Researcher: This site on a ferroxidase from Dikarya, possibly a single domain, mixes exposed strands, a loop rich in small residues, and helical glutamates near arginines. How can an antibody Fv cover its greasy patches while satisfying its polar groups?

The target sequence is: MDEYHALSDKAMDDILATLEEVVETRGNTNHEVDYHSGVLTLHLGQSGTYVINKQPPNKQIWLSSPISGPKRYDYHEETRTWVYSRDNRTLDGLLSEELSTIFGEPIKFSLD

The starting heavy and light variable domains are: VH: QVQLQESGAELMKPGASVKLSCKTSGYIFTWGAVEWLKQRPGHGLEWVGEISPYYGDTKYNEKFKGRATFTADTSSNMAYMQLSSLTTEDSAIYYCARPNLQNIFSLAYWGQGTSVTVSS VL: DIVMTQSPSSLSVSAGEKVTLSCKSSQSLFNEIINQILLAWYQQKPGQAPKLLIYGASTRYSGVPDRFTGSGSGTDFTLTISSVQAEDLAVYYCQNADPDTITFGAGTKLELK

This is the structural model for those sequences.
Amino acid sequence: MDEYHALSDKAMDDILATLEEVVETRGNTNHEVDYHSGVLTLHLGQSGTYVINKQPPNKQIWLSSPISGPKRYDYHEETRTWVYSRDNRTLDGLLSEELSTIFGEPIKFSLD
Amino acid sequence: QVQLQESGAELMKPGASVKLSCKTSGYIFTWGAVEWLKQRPGHGLEWVGEISPYYGDTKYNEKFKGRATFTADTSSNMAYMQLSSLTTEDSAIYYCARPNLQNIFSLAYWGQGTSVTVSS
Amino acid sequence: DIVMTQSPSSLSVSAGEKVTLSCKSSQSLFNEIINQILLAWYQQKPGQAPKLLIYGASTRYSGVPDRFTGSGSGTDFTLTISSVQAEDLAVYYCQNADPDTITFGAGTKLELK
Repeated sequence: MDEYHALSDKAMDDILATLEEVVETRGNTNHEVDYHSGVLTLHLGQSGTYVINKQPPNKQIWLSSPISGPKRYDYHEETRTWVYSRDNRTLDGLLSEELSTIFGEPIKFSLD
Repeated sequence: QVQLQESGAELMKPGASVKLSCKTSGYIFTWGAVEWLKQRPGHGLEWVGEISPYYGDTKYNEKFKGRATFTADTSSNMAYMQLSSLTTEDSAIYYCARPNLQNIFSLAYWGQGTSVTVSS
Repeated sequence: DIVMTQSPSSLSVSAGEKVTLSCKSSQSLFNEIINQILLAWYQQKPGQAPKLLIYGASTRYSGVPDRFTGSGSGTDFTLTISSVQAEDLAVYYCQNADPDTITFGAGTKLELK
């Protein structure tokens, strides 16, 4: 449990830091990121809203995407990545792909 | 604005298959799910399932799994539902619907519905 | 499956009256993970597709008149129409909007006397 919180807190902090930079440098007044009570919310105006949060009982990170829907990520120690077993995509890979699409330019997330 | 245009009414015989279409305009086709719903007189609304066109992921209500198949054609902004092994209980109006991207847990946009009648 | 129970099944009222429609779910619709109540209300007029009224139990969708108010939490939800108008004649559906267990109530038919 302590290891889960250490890994997931780092992932959430890294996601938040990247999103804050993106919103500040590439966003507008309709774009906003909030993180409180373990729930990260990214508002993108007409592009929709992402919700990302820790799920301690399952040792997961959960994501709701306006593009691709809900995802549930497990940490894989061998690869040091957060992976959704149903599609074998990584959390940072999904965020990098979808946010680059939304903003029309490369945006990279690294959660290692 | 956002419009979902569904295909026309279908008259079918038991045992046949039907393919319904849903065209999206005014909405980025690959973003958000296309939900399919069934409405029989006196039975309200029943979820059939969805396709998420961005990655092509599908999800089916267990009651329709194996009989319903969802596809999407991103070049034409078309989603399709094929329903096989039709019975008279499949006679209904079928809707496609899509979410509000600010909250994907609500269906903000609906097609006009396609009437399917199955009779011998 | 989460069962959604609506009452009454039908209701006949005069224009200008306040009405309250009930929706009960067999399980809590509060999703702790996304911190949202996964309950929506829809209006369906004769011969038309459903239209979204309320999401998140209490948030009015864009363009929905102020006379429509959603409330409730857990398993008990209400839709209130503060002053019924002729155009409000419809069937009203509540929906469990959980993406894994999407279900609808049987509807409440609102008729004008």

Modeller: Every structure and outcome here is computed, so binding is a prediction rather than a measurement. Numbering runs sequentially along each chain, without an antibody scheme. Binder residues are marked heavy or light, and all others belong to the target. Each variant is compared with the template, the best design so far.

Researcher: Does heavy tryptophan 31 to isoleucine bind less or more avidly than the template?

Modeller: Far less avidly, by prediction. In CDR-H1, the tryptophan rests against Ser47, Ile67 and Ile102. With isoleucine, no reliable bound arrangement emerges. A small branched side chain probably cannot span the surface that the broad indole covers.

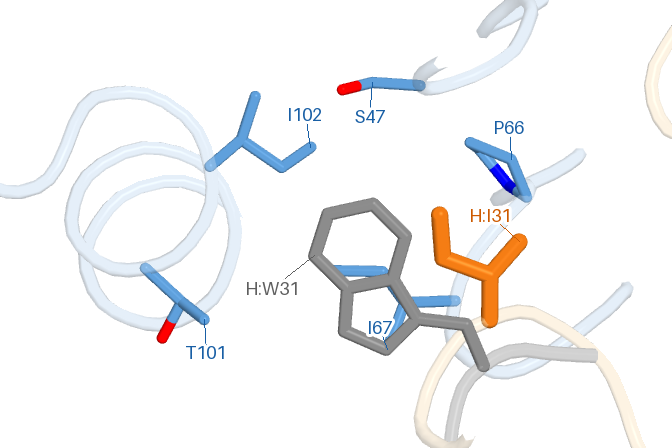
Heavy tryptophan 31 to isoleucine, with the old side chain gray, the new one orange, and target residues including Ser47, Ile67 and Ile102 blue. In every panel, a dashed line is a polar contact in that particular model; the discussion ignores those that don't recur across predictions.

Researcher: How does light tyrosine 61 to aspartate stack up?

Modeller: It is predicted to come out ahead, and becomes the template. Neither side chain at this CDR-L2 position keeps a steady hold on the target, so the contacts do not explain the gain.

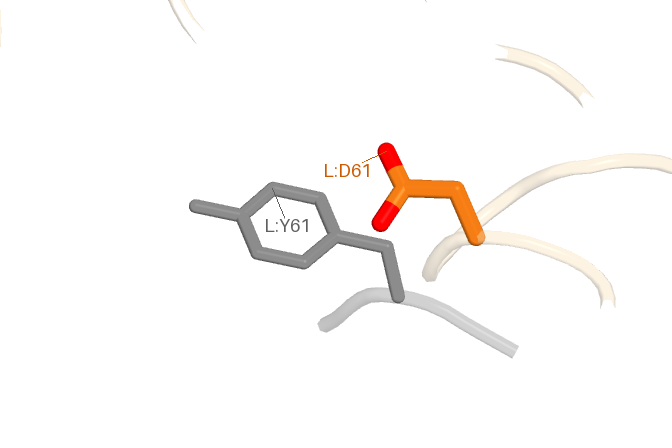
Light tyrosine 61 to aspartate, with no target residue near enough to draw.

Researcher: Should heavy alanine 33 to asparagine be considered a gain-of-binding variant?

Modeller: Yes, it gains predicted binding and is carried forward. Alanine makes no steady contact, whereas asparagine reaches from CDR-H1 to graze Ser68 and Gly69. Heavy Tyr55 also settles against Glu98, and light Ile34 moves from Val51 to Val39. A small amide may suit the loop's exposed backbone, though these other shifts could contribute.

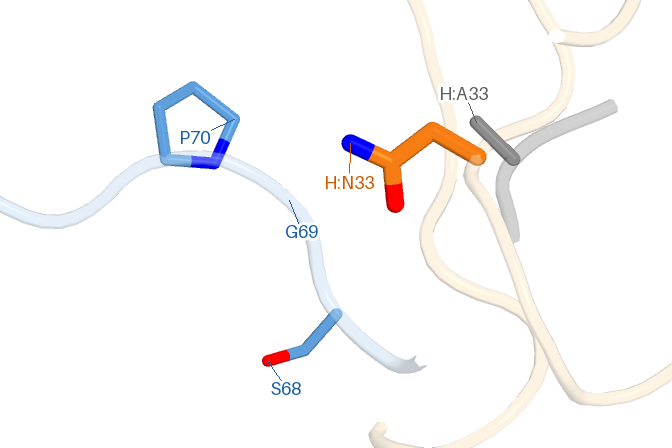
Heavy alanine 33 to asparagine, beside Ser68, Gly69 and Pro70.

Researcher: Is heavy phenylalanine 105 to tyrosine likely to be harmful?

Modeller: No, it is predicted to help, and joins the template. The CDR-H3 phenylalanine only brushes Ser64 and Pro70. Tyrosine sits against both and hydrogen-bonds to Ser64, suggesting that the added hydroxyl helps seat the ring.

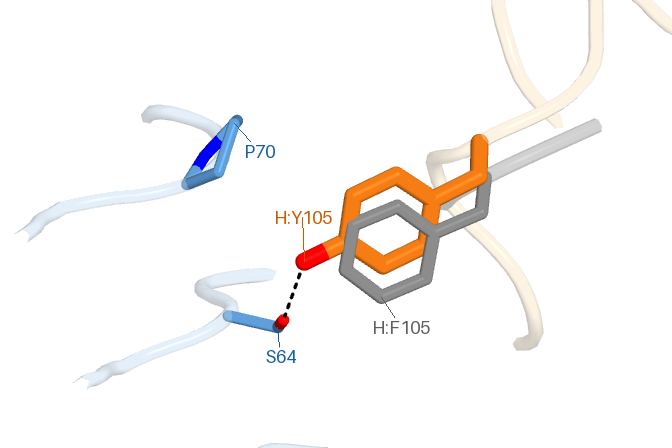
Heavy phenylalanine 105 to tyrosine, beside Ser64 and Pro70.

Researcher: Does heavy tyrosine 54 to arginine bind less or more avidly?

Modeller: Much less avidly, the prediction says. This CDR-H2 tyrosine lies against Ile67, Glu97 and Thr101, hydrogen-bonding to the latter two. Arginine still touches Ile67, bonds to Thr101 and forms a salt bridge with Glu97, but loses the close fit against those helix residues. Pairing charges apparently cannot replace a well-seated ring.

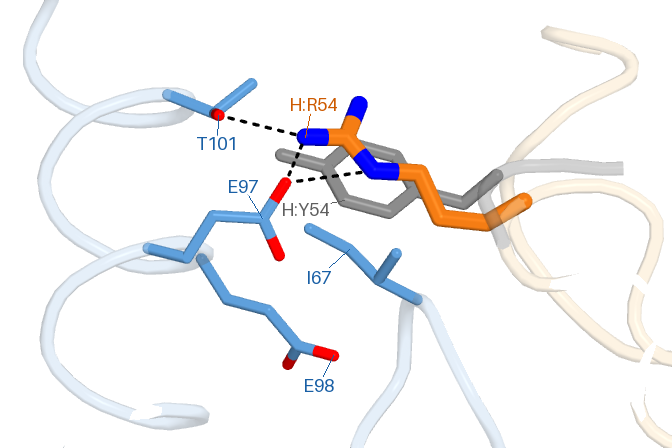
Heavy tyrosine 54 to arginine, with Ile67, Glu97, Glu98 and Thr101.

Researcher: How does heavy tyrosine 55 to leucine, together with heavy tyrosine 105 to arginine, compare?

Modeller: Far behind in predicted binding. In the template, heavy Tyr55 in CDR-H2 nestles against Ser68, Arg89 and Glu98 and hydrogen-bonds to Glu98, while heavy Tyr105 covers Ser64 and Pro70. The variant has no dependable placement. Both rings disappear together, so neither edit can be singled out.

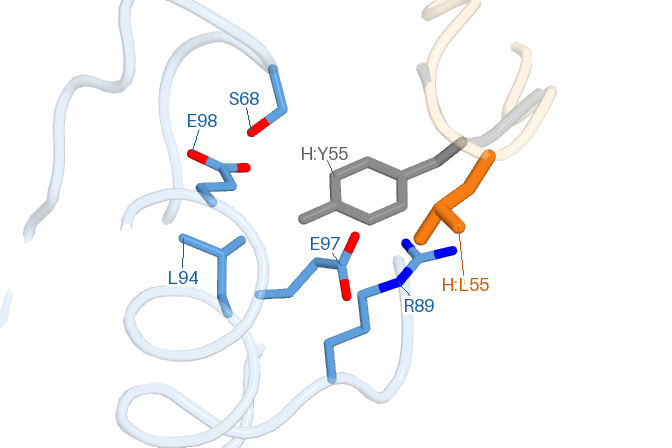
Heavy tyrosine 55 to leucine, laid onto the template's pose near Ser68, Arg89 and Glu98.

Researcher: Does heavy tyrosine 55 to isoleucine, with light aspartate 100 to glycine, gain binding?

Modeller: No, the predicted loss is large. The edits remove the ring and hydroxyl facing Glu98, along with the CDR-L3 carboxylate that forms a salt bridge with Arg72. How this variant would dock is uncertain, and either loss could be responsible.

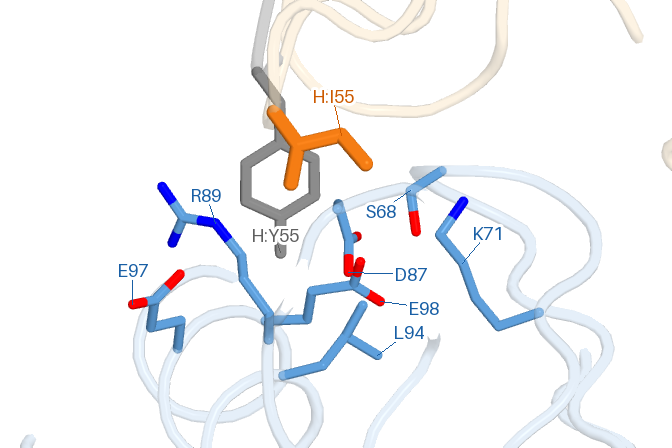
Heavy tyrosine 55 to isoleucine, with Ser68, Arg89, Glu97 and Glu98 among its neighbours.

Researcher: Is heavy aspartate 57 to serine likely to be harmful?

Modeller: Yes, severely so in the prediction. This CDR-H2 aspartate forms a salt bridge with Arg89, despite sitting near the like-charged Asp87. Serine makes no lasting contact, and light Ile33 also slips off Gln55. The bridge seems worth more than relief from that repulsion.

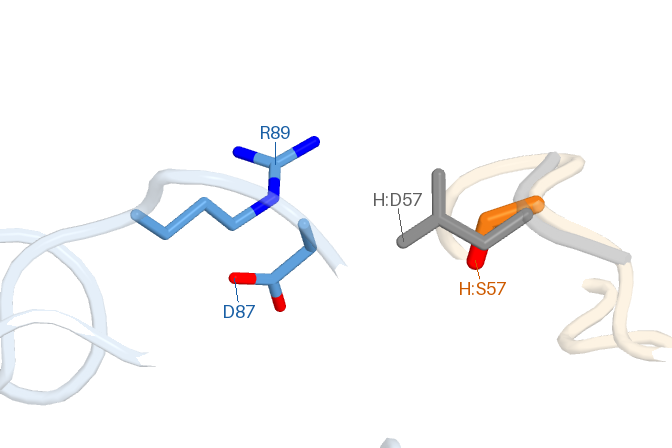
Heavy aspartate 57 to serine, beside Asp87 and Arg89.

Researcher: Does heavy tyrosine 55 to phenylalanine bind less or more avidly?

Modeller: It is expected to bind far less avidly, and its position on the target is unresolved. The ring remains, and only the hydroxyl that can bond to Glu98 is removed. That points to the hydroxyl as important, which also fits the variants carrying leucine and isoleucine here.

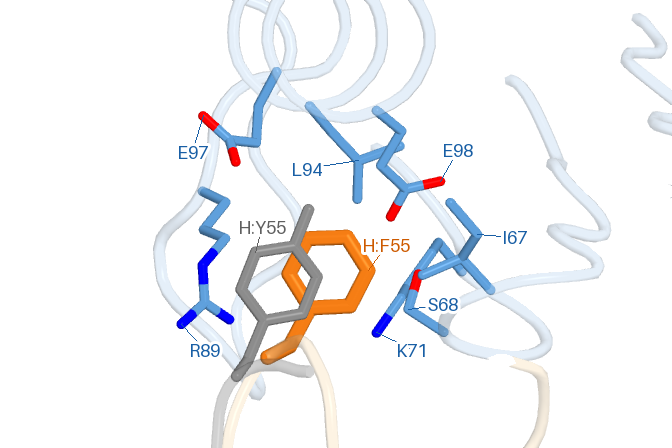
Heavy tyrosine 55 to phenylalanine, laid onto the template's pose near Ser68, Arg89 and Glu98.

Researcher: How does light aspartate 100 to asparagine stack up?

Modeller: Behind the template, by prediction. Asparagine has a similar shape but no charge, and the salt bridge with Arg72 fades to a glancing touch. Heavy Tyr54 also loses its snug fit against Thr101, while heavy Tyr55 picks up Leu94. Negative charge appears useful here.

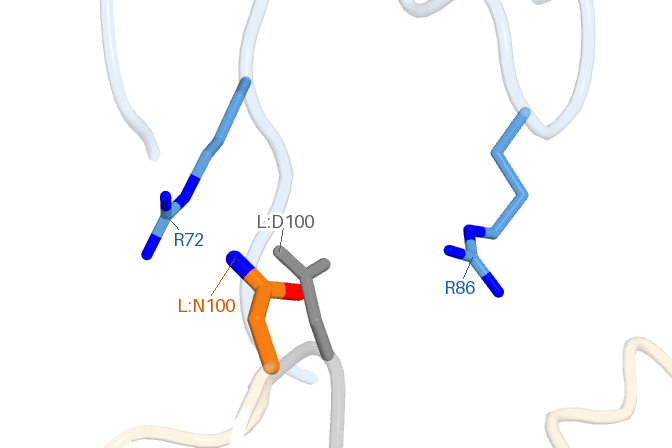
Light aspartate 100 to asparagine, near Arg72 and Arg86.

Researcher: Is heavy tyrosine 54 to histidine, with heavy leucine 101 to methionine, a gain-of-binding variant?

Modeller: No, predicted binding is about unchanged, so the template stays. Histidine retains Ile67 and the hydrogen bond to Glu97, but loses Thr101. In CDR-H3, methionine keeps leucine's backbone pairing with Thr49 and its contact with Pro66, and adds Ser47. Heavy Trp31 gains Thr101, and heavy Asn33 bonds to the Ser68 backbone. Both edits may be tolerated, or one may offset the other.

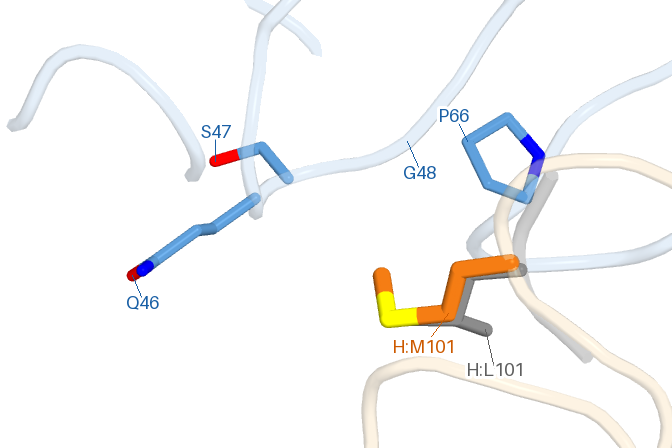
Heavy leucine 101 to methionine, with Gln46, Ser47, Gly48 and Pro66.

Researcher: Is heavy tryptophan 31 to isoleucine likely to be harmful on the current template?

Modeller: Yes, it again brings a large predicted loss. The indole's coverage of Ser47, Ile67 and Ile102 is gone, and no trustworthy complex forms in the model. The edits adopted since do not appear to compensate.

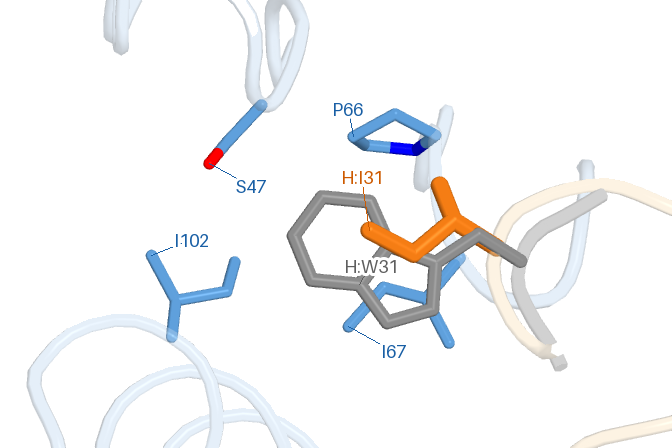
Heavy tryptophan 31 to isoleucine, amid Ser47, Pro66, Ile67 and Ile102.

Researcher: Does heavy threonine 30 to glutamine bind less or more avidly?

Modeller: About equally avidly in the prediction, and it is not adopted. Both side chains only skim Ile67, so this CDR-H1 position probably lies at the rim of the interface.

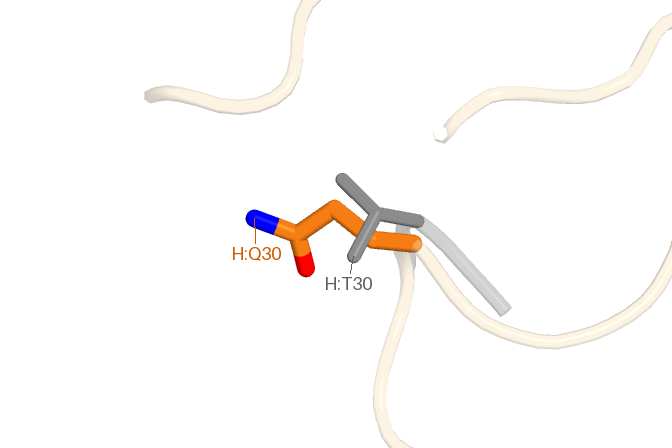
Heavy threonine 30 to glutamine, with no target residue near enough to draw.

Researcher: How does heavy isoleucine 104 to glutamine, with light phenylalanine 30 to glycine, compare?

Modeller: It is predicted to be ahead, and both edits enter the template. The CDR-H3 isoleucine touches Ser64, Gly69 and Pro70. Glutamine keeps these, extends to Ser65 and Pro66, and hydrogen-bonds to Ser64, while heavy Tyr105 gives up its own bond to that serine. Heavy Asn33 bonds to the Ser68 backbone, and heavy Lys59 to Tyr84. Light position 30, in CDR-L1, has no steady contact before or after. An amide plausibly suits this serine-rich stretch, but the credit cannot be divided between the edits.

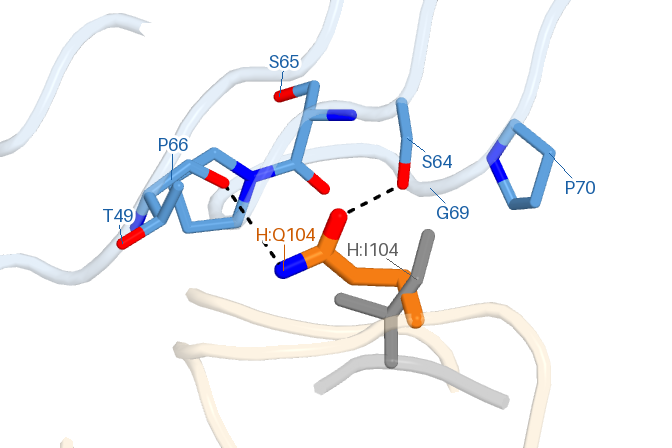
Heavy isoleucine 104 to glutamine, with Ser64, Ser65, Pro66, Gly69 and Pro70.

Researcher: Which design is best overall?

Modeller: That latest template, which has a confidently modelled interface and far better predicted binding than the start. It carries heavy Asn33, Gln104 and Tyr105, with light Gly30 and Asp61.

Its sequences are: VH: QVQLQESGAELMKPGASVKLSCKTSGYIFTWGNVEWLKQRPGHGLEWVGEISPYYGDTKYNEKFKGRATFTADTSSNMAYMQLSSLTTEDSAIYYCARPNLQNQYSLAYWGQGTSVTVSS VL: DIVMTQSPSSLSVSAGEKVTLSCKSSQSLGNEIINQILLAWYQQKPGQAPKLLIYGASTRDSGVPDRFTGSGSGTDFTLTISSVQAEDLAVYYCQNADPDTITFGAGTKLELK

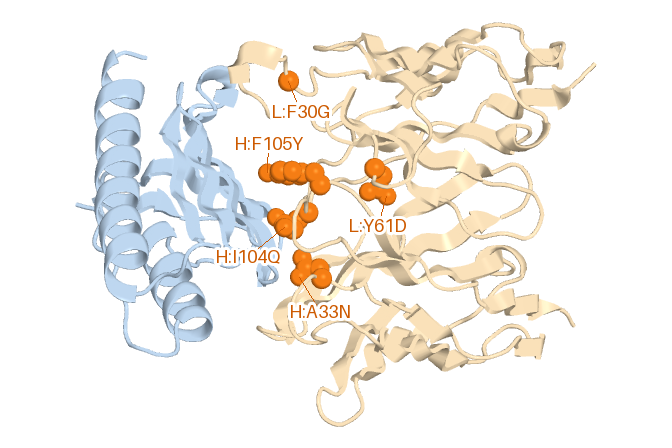
The final complex, with the target pale blue, the binder pale orange, and side chains that differ from the start as orange spheres.

Researcher: What does this target want from a binder?

Modeller: The predictions favor a broad aromatic at heavy 31 over Ile67 and Ile102, a hydrogen-bonding ring at heavy 54 beside Glu97, and tyrosine at heavy 55 facing Glu98. Along Ser64 to Pro70, they favor asparagine at heavy 33, tyrosine at heavy 105 and, less certainly, glutamine at heavy 104. Backbone hydrogen bonds from heavy Gly32 to Pro66 and Ile67, and from heavy Leu101 to Thr49, run through both the starting and final interfaces.

They also favor carboxylates facing the arginines. Heavy Asp57 pairs with Arg89, and in the final design light Asp100 pairs with Arg86 while light Asp98 takes Arg72. The changes they disfavor are shrinking heavy Trp31 to isoleucine, putting arginine at heavy 54, stripping the hydroxyl from heavy Tyr55, and neutralizing heavy Asp57 or light Asp100.